Remodelling a minibinder against a Lactobacillus iners GNAT acetyltransferase

The target was a GNAT family acetyltransferase from Lactobacillus iners, possibly a single domain of it: MSRIYLRKIIPSDIKTLYKWGQDPLYHNTACFEKMTSMAQAKVATDCYMARKYSYAIVLAESKQMVGLIELYNHVPFNGAQPICEVGFLLQKDYWHQGLMKEAIDKIINFAFNKLELKQVWAVTFADNRNAQSFLEKYGFEYVKTVDTFIEEIFRKELYFVLTDR

The starting design was a minibinder of 77 residues: DKKLPRELLLKAGKISKEYSGNSQIGKEKILKVIEEFSKKNPEIKEVYEQITSLKKEEAYSKYQLIRMINAGLSNLL

Predicted complex (target, then binder):
Amino acid sequence: MSRIYLRKIIPSDIKTLYKWGQDPLYHNTACFEKMTSMAQAKVATDCYMARKYSYAIVLAESKQMVGLIELYNHVPFNGAQPICEVGFLLQKDYWHQGLMKEAIDKIINFAFNKLELKQVWAVTFADNRNAQSFLEKYGFEYVKTVDTFIEEIFRKELYFVLTDR
Amino acid sequence: DKKLPRELLLKAGKISKEYSGNSQIGKEKILKVIEEFSKKNPEIKEVYEQITSLKKEEAYSKYQLIRMINAGLSNLL
């Protein structure tokens, strides 16, 4: 029995999203939207609610939102067709408890079996050792490092792919 | 040769920072910038066309747009 479930973002999630938007940890590790006002949080929440494959990760026991997981299109290096990238965030209090694996299992099963995708990509910053270790352990294969100027900050991003079968 | 892809990345990054709390506006401005550069450089044009070929229901964020630009140009840098 899974400890979490995925559901669509709802308006009441604004409180949790705002909390994460005020904490530089989530912007620095996952490029989560910075939020310095409730007005900014409202705009961001509305965007998450409108996205096709954006889900709250929710603890089944407490119904607390503890993470966010998304599938979205990505332009591949060779450019032949759109690919699917998984993006994810888990509140720090819930790291290292196997919850991210449970969430990724659900979204990967959906991607491969419901959407019939052949690959799912993931990208993490090189200095995010926890995400890198997780992706490698889960079975993602390293493809490429991209040197990126994001918001006038030099960062290195590691690109990984998981192939069905 | 590397001048235009580098200039594009710098401009996109500056806009992303300026619009950190206004991501929809930032995304629109970055799309305009890559469109302008696509007229000057065929490799940037390919990246621009790949991005704009995505269906509207496959919506992407400002950061995802930045990531697609960087990935598409990585072989030019």
């Amino acid at each position: 029995m899974s400890r979490i479930y995925l559901r669509k973002i709802i308006p009441s999630d604004i409180k949790t999203l705002y909390k994460w938007g005020q904490d530089p940890l989530y912007h620095n590790t996952a490029c989560f939207e910075k939020m310095t006002s409730m007005a900014q949080a409202k705009v961001a929440t509305d965007c998450y609610m409108a996205r096709k494959y954006s889900y709250a990760i929710v603890l089944a026991e407490s119904k607390q939102m503890v993470g966010l997981i998304e599938l979205y299109n990505h332009v591949p290096f060779n450019g032949a067709q759109p690919i699917c990238e998984v993006g994810f965030l888990l509140q720090k209090d819930y790291w290292h408890q196997g919850l991210m694996k449970e969430a990724i299992d659900k979204i990967i099963n959906f991607a491969f079996n419901k959407l019939e995708l052949k690959q799912v990509w993931a990208v993490t910053f090189a200095d995010n050792r926890n995400a890198q270790s997780f992706l490698e352990k889960y079975g993602f294969e390293y493809v490429k490092t991209v040197d990126t100027f994001i918001e006038e900050i030099f960062r290195k991003e590691l690109y990984f792919v998981l192939t069905d079968r | 040769d590397k001048k235009l892809p580098r200039e594009l990345l710098l401009k996109a990054g500056k806009i992303s920072k300026e619009y950190s709390g206004n991501s929809q506006i930032g995304k629109e401005k970055i799309l305009k910038v890559i469109e302008e550069f696509s007229k000057k450089n065929p490799e940037i044009k390919e990246v621009y066309e790949q991005i704009t070929s995505l269906k509207k229901e496959e919506a992407y964020s400002k950061y995802q747009l930045i990531r697609m630009i960087n990935a598409g140009l990585s072989n030019l840098l």

The site lay mostly across target strands and loops, with the binder's fourth helix at its heart. From that helix, Arg67 formed salt bridges with target Glu85 and Glu157, while Tyr63, Gln64 and Met68 rested against target Cys31, Ile150, Tyr72, His74 and Val75. The binder's first helix ran along the target stretch from Phe149 to Glu152, and its third lay near target Asn73 and Val75. All structures were computed, and every gain, loss or preservation of binding was likewise a prediction rather than a measurement.

Round 1 made A59V in a binder loop, where the alanine only grazed target Tyr72. Predicted affinity was essentially unchanged, and the starting design remained the baseline. The valine found no lasting partner, which probably left its extra nonpolar surface unused.

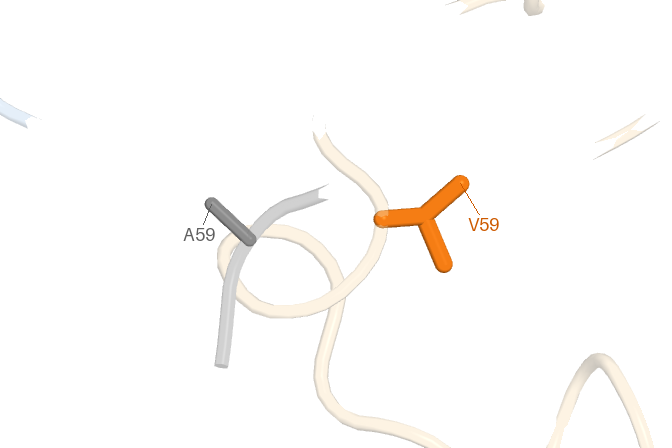
A59V, with the old side chain gray and the new one orange; target residues, blue in the close-ups, are too distant to be drawn here. In every panel, a dashed line is a polar contact in that particular model; only those that persist from model to model count as bonds in the text.

Round 2 tried S61W in the same loop, at a serine in marginal contact with target Arg51. The modelled interaction became much weaker. The binder could no longer be placed reliably, so I can only suspect that there was too little room for an indole ring.

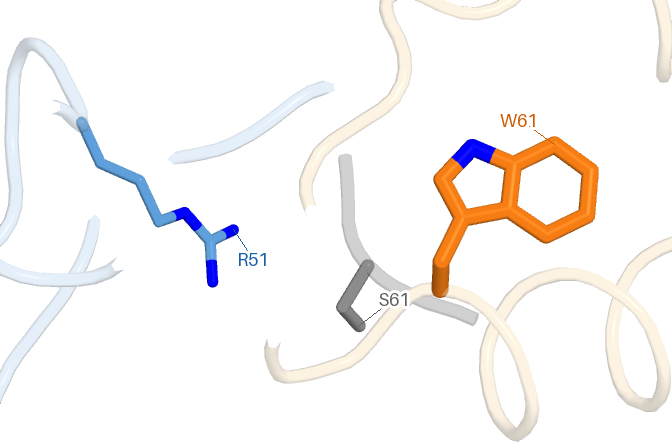
S61W, shown with target Arg51.

Round 3 combined Q64P+N70L+S74V in the fourth helix. Gln64 had leaned on target Tyr72, Asn70 on target Thr148, and Ser74 on target Val146, with a hydrogen bond to target Lys144. Predicted affinity fell sharply, and no convincing complex emerged. Proline disrupts helical hydrogen bonding and was the obvious suspect, but the three effects could not be separated.

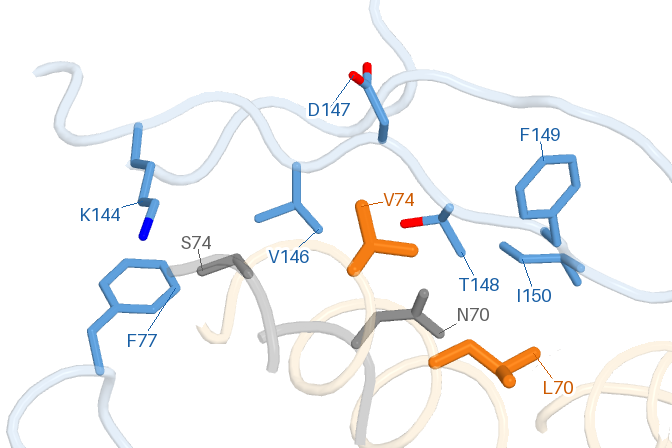
S74V and N70L laid onto the earlier design's pose, with target residues including Lys144, Val146 and Thr148.

Round 4 introduced S23T+L54Q+Q64K. On the binder, Ser23 had hydrogen-bonded to target Glu33, Leu54 had covered target Asn73 and Pro82, and Gln64 had met target Tyr72. The variant came out far behind in the prediction, with its orientation uncertain. Losing the leucine's nonpolar packing or putting a charge at position 64 might have been responsible.

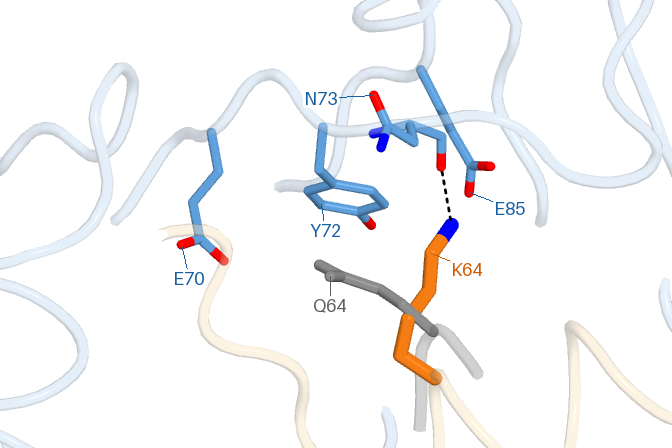
Q64K, with target Glu70, Tyr72, Asn73 and Glu85.

Round 5 placed G13H in the first helix, where the glycine lightly brushed target Phe149, Glu151 and Glu152. This was a poorer predicted binder. The histidine lay against target Phe149 and Ile150 and hydrogen-bonded to the Phe149 backbone. However, binder Lys14 lost target Glu152, and binder Lys17 and Lys62 lost target Glu151. The ring seemed to win its contacts at the expense of others.

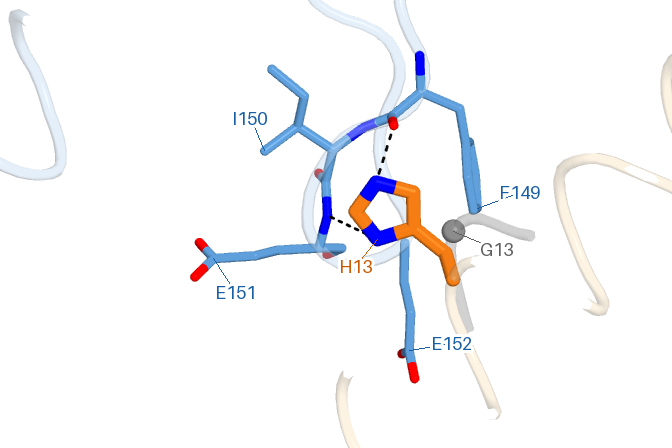
G13H, with target Phe149, Ile150, Glu151 and Glu152.

Round 6 reversed a loop charge with E58R, replacing a glutamate that touched and hydrogen-bonded to target Asn73. Predicted binding held about level, and the substitution was not kept. The arginine had no stable partner, while binder Ile51 picked up target Val75. Either the hydrogen bond was worth little or the new packing offset its loss.

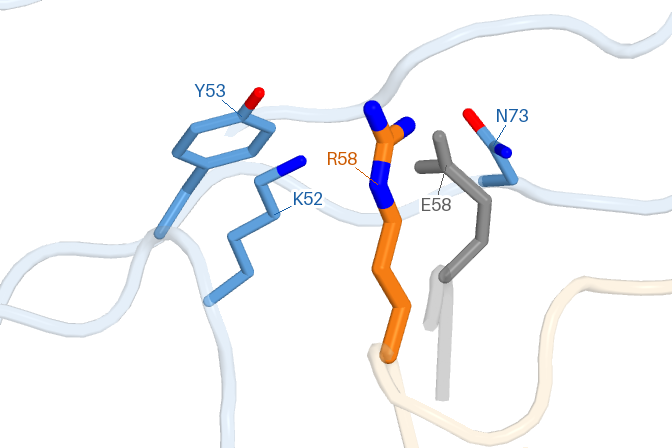
E58R, with target Lys52, Tyr53 and Asn73.

Round 7 made Y63V+R67Q+N75D. Binder Tyr63 had rested on target Cys31 and Ile150, and binder Asn75 had just reached target Lys144. Binder Arg67, besides its salt bridges, had hydrogen-bonded to target Tyr72 and touched target Val123. The combination was predicted to impair binding severely and gave no dependable arrangement. Glutamine cannot balance the charge of the target's glutamates, a plausible cause, although R67Q was never tested alone.

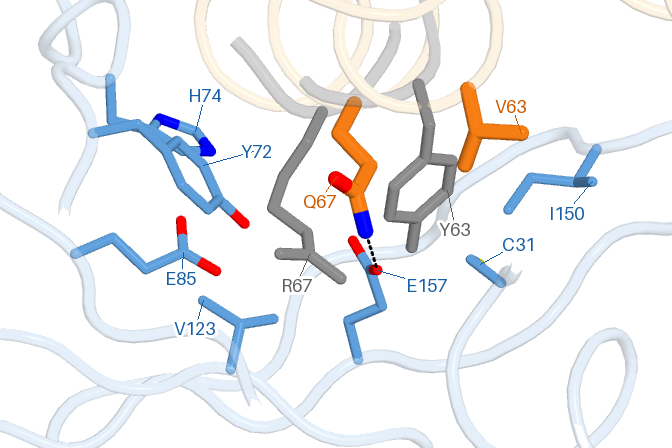
R67Q and Y63V, with target residues including Cys31, Tyr72, Glu85, Ile150 and Glu157.

Round 8 tried L9I in the first helix, where the leucine skimmed target Phe149. Predicted affinity rose, and this became the baseline. The isoleucine settled against Phe149, and neighbouring binder Leu10 gained target Phe154. Since the two side chains are isomers, the benefit probably came from shape, with branching nearer the backbone suiting this aromatic patch.

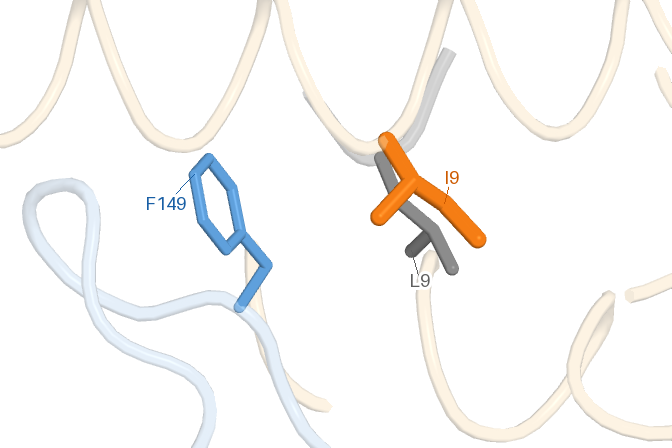
L9I, shown with target Phe149.

Round 9 introduced Y63E, replacing the ring that lay on target Cys31 and Ile150. The modelled interaction got weaker. The glutamate kept Cys31 but not Ile150, and binder Met68 lost target Val75. Binder Ala71 gained target Pro76 and binder Gly72 made a backbone hydrogen bond with target Asn78, evidently without compensating. A carboxylate was likely a poor substitute for an aromatic ring on this nonpolar surface.

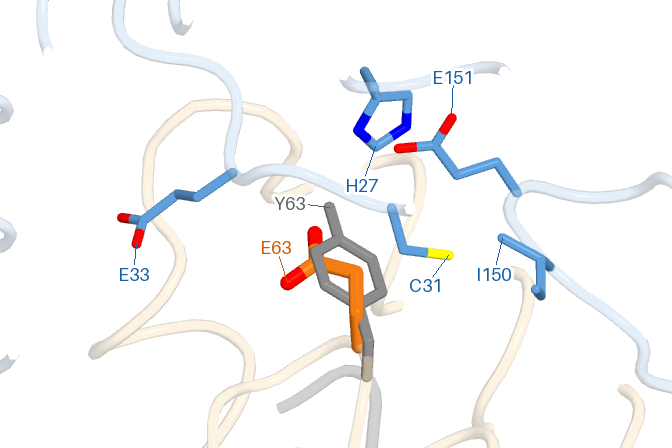
Y63E, with target His27, Cys31, Glu33, Ile150 and Glu151.

Round 10 made N70Y. In the current baseline, the asparagine sat against target Thr148 and hydrogen-bonded to the backbone of target Phe149. The variant came out behind in the prediction. Yet the tyrosine preserved both interactions and added packing against target Asp147 and Phe149, so the contacts did not explain the loss.

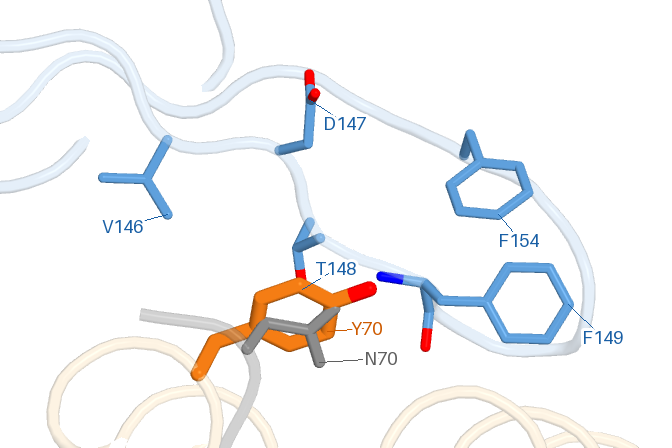
N70Y, with target Val146, Asp147, Thr148, Phe149 and Phe154.

Round 11 combined G13A+S61H+N70S. Binder Gly13 by now shared a backbone hydrogen bond with target Glu151, Ser61 grazed target Arg51, and Asn70 held target Thr148 and Phe149. Predicted affinity dropped steeply, leaving no trustworthy model of the complex. Added bulk at positions 13 and 61 would fit the earlier results there, though shortening residue 70 may also have mattered.

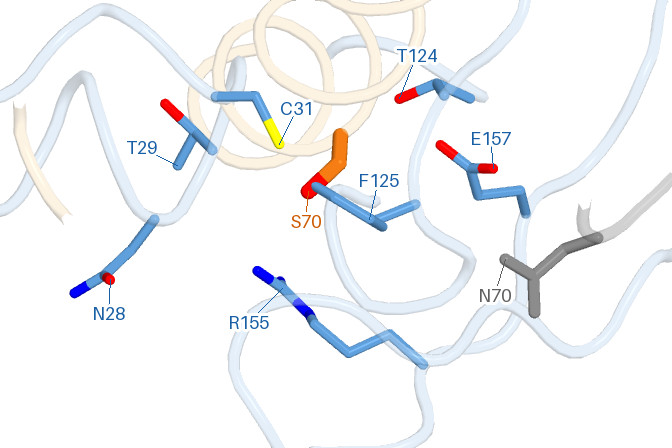
N70S laid onto the earlier design's pose, with target residues including Cys31, Phe125, Arg155 and Glu157.

Round 12 put A71P in the fourth helix, where the alanine loosely faced target Pro76, Phe77, Val146 and Tyr159. The result was a much poorer predicted binder. The binder shifted, and the proline kept only a glancing contact with Val146. Binder Ser23 gained packing against target Glu33, and binder Tyr60 hydrogen-bonded to the target Asn73 backbone. Lacking an amide hydrogen, proline probably distorted the main interface helix.

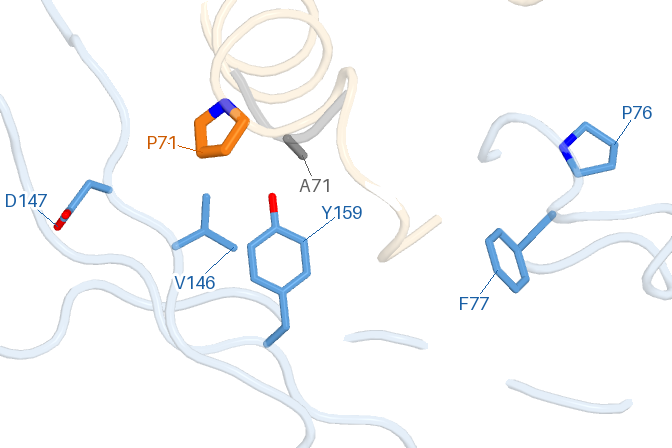
A71P, with target Pro76, Phe77, Val146, Asp147 and Tyr159.

Round 13 tried Q64E+M68Y+N75Q. Binder Gln64 had contacted target Tyr72, Met68 had spanned target His74 and Val75, and Asn75 had brushed target Asn78 and Lys144. The modelled interaction weakened greatly. The new glutamate kept Tyr72 and formed a salt bridge with target Arg51, but sat close to target Glu70. The tyrosine retained only Val75, and the glutamine hardly engaged. Charge repulsion and the loss of His74 were both plausible costs.

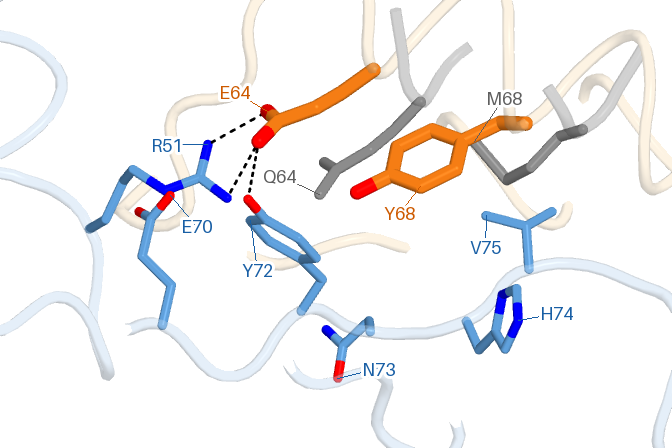
Q64E and M68Y, with target residues including Arg51, Glu70, Tyr72, His74 and Val75.

Round 14 introduced L10F+I66F+N75F. Binder Leu10 had bridged target Phe149 and Phe154, whereas Ile66 only skimmed target Thr148 through Ile150, and Asn75 target Asn78 and Lys144. Predicted affinity fell a long way. Binder Phe75 nestled among target Phe77, Trp121, Val143, Lys144 and Tyr159, and binder Phe66 met target Ile150. But residue 10 lost Phe154, and binder Lys14, Met68 and Asn70 lost packing with target Glu152, Val75 and Thr148, respectively. Together, the rings may have prevented a close fit elsewhere.

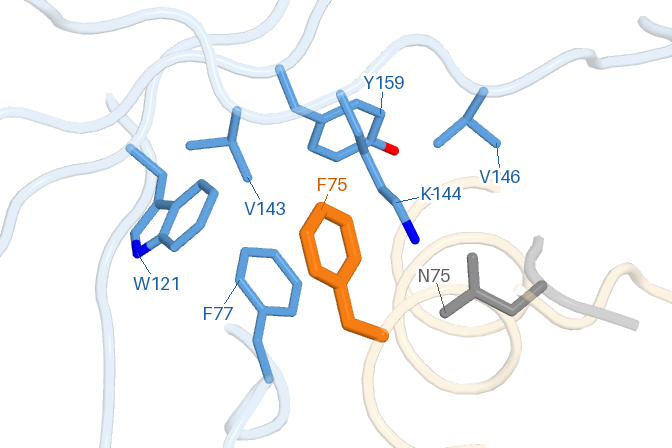
N75F, with the old binder laid onto the new pose and target residues including Phe77, Trp121, Lys144 and Tyr159.

Round 15 made S74G, removing a side chain that rested on target Val146. The prediction scarcely moved, and the baseline stood. The glycine made no persistent contact, while binder Ser23 gained packing against target Glu33. This position near the end of the helix appeared to contribute little.

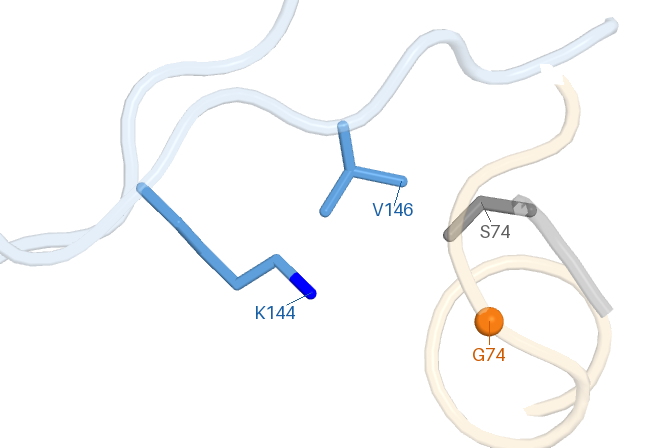
S74G, with target Lys144 and Val146.

Round 16 repeated S61W, now on the L9I baseline, with the serine still at the fringe of target Arg51. It was again predicted to impair binding severely, and no credible placement was found. The repeat supported the inference that this loop position could not accommodate a large ring.

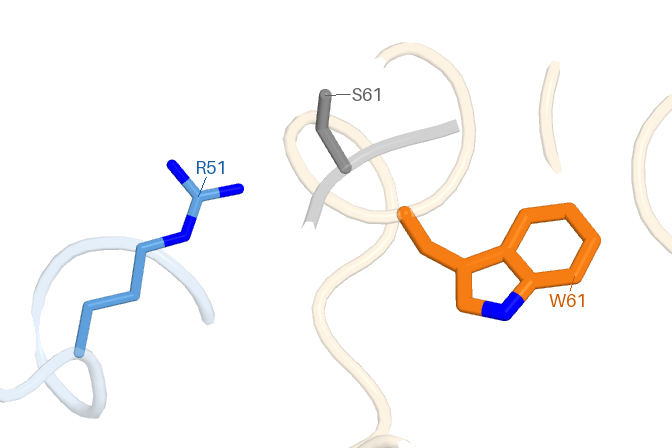
S61W in round 16, shown with target Arg51.

Round 17 tried N22Q in the loop after the first helix, where the asparagine made faint contact with target Gln40. This was a better predicted binder and was carried forward with L9I. The glutamine itself had no consistent partner, although binder Gln50 regained a hydrogen bond to the target Gly79 backbone. The local contacts offered no explanation, and the effect may have been indirect.

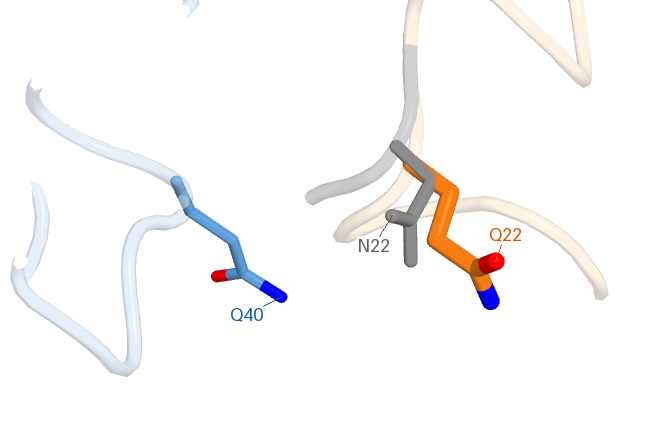
N22Q, shown with target Gln40.

Round 18 combined K55F+A59V+K62M. Neither binder lysine had a stable target contact in this baseline, and Ala59 only grazed target Arg51. The modelled interaction got stronger, and all three were kept. Binder Val59 now lay against target Cys47 and hydrogen-bonded through its backbone to Arg51, while Phe55 and Met62 had no regular partners.

Elsewhere, binder Ser20 gained a hydrogen bond to target Lys34, and binder Leu54 and Glu58 gained packing against target Val75 and Arg51, respectively. Binder Lys17 lost its salt bridge to target Glu152, and binder Gln50 and Glu58 lost their hydrogen bonds to target Gly79 and Asn73. The loop may have reseated, but since A59V alone had been neutral in the starting design, no single substitution could take the credit.

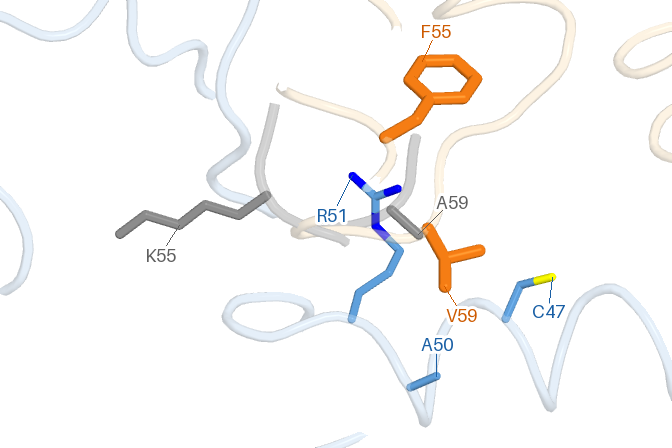
A59V and K55F, with target Cys47, Ala50 and Arg51.

The best design overall carried L9I+N22Q+K55F+A59V+K62M and came out far ahead of the start in the prediction, with a confidently modelled interface: DKKLPRELILKAGKISKEYSGQSQIGKEKILKVIEEFSKKNPEIKEVYEQITSLFKEEVYSMYQLIRMINAGLSNLL

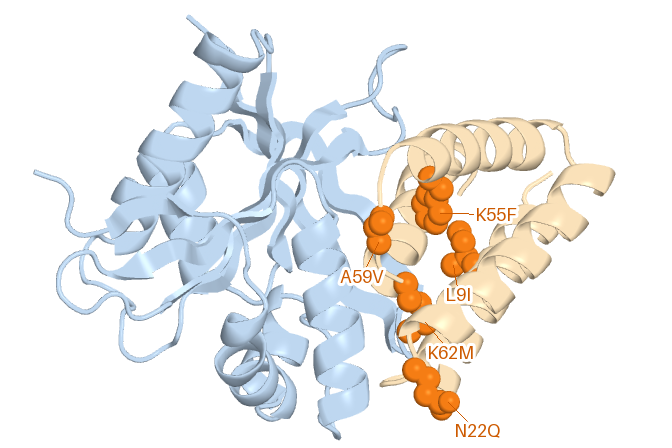
The whole final complex, with the target pale blue, the binder pale orange and the side chains that differ from the start as orange spheres.

For this target, the predictions favored an unbroken fourth helix presenting Arg67 to target Glu85 and Glu157, and an aromatic Tyr63 to target Cys31 and Ile150. Around them, the best binder kept a neutral Gln64 on target Tyr72, a flexible Met68 across target His74 and Val75, and a compact, polar Asn70 at target Thr148 and Phe149. The evidence for positions 64, 67 and 68 came only from contacts and combined substitutions. In the first helix, the predictions preferred aliphatic Ile9 and Leu10 against target Phe149 and Phe154, with Gly13 allowing the backbones to meet. At the edges they favored binder Gln22 and, as a set, Phe55, Val59 and Met62, while positions 58 and 74 tolerated the single substitutions tried.

The predictions disfavored proline in the fourth helix, bulky rings at binder positions 13, 61 and 70, an acid at 63, and possibly either charge at 64. Larger aromatic side chains repeatedly added local contacts in variants whose predicted affinity fell, so the modelled site seemed to reward side chains that fitted without disturbing the rest of the interface.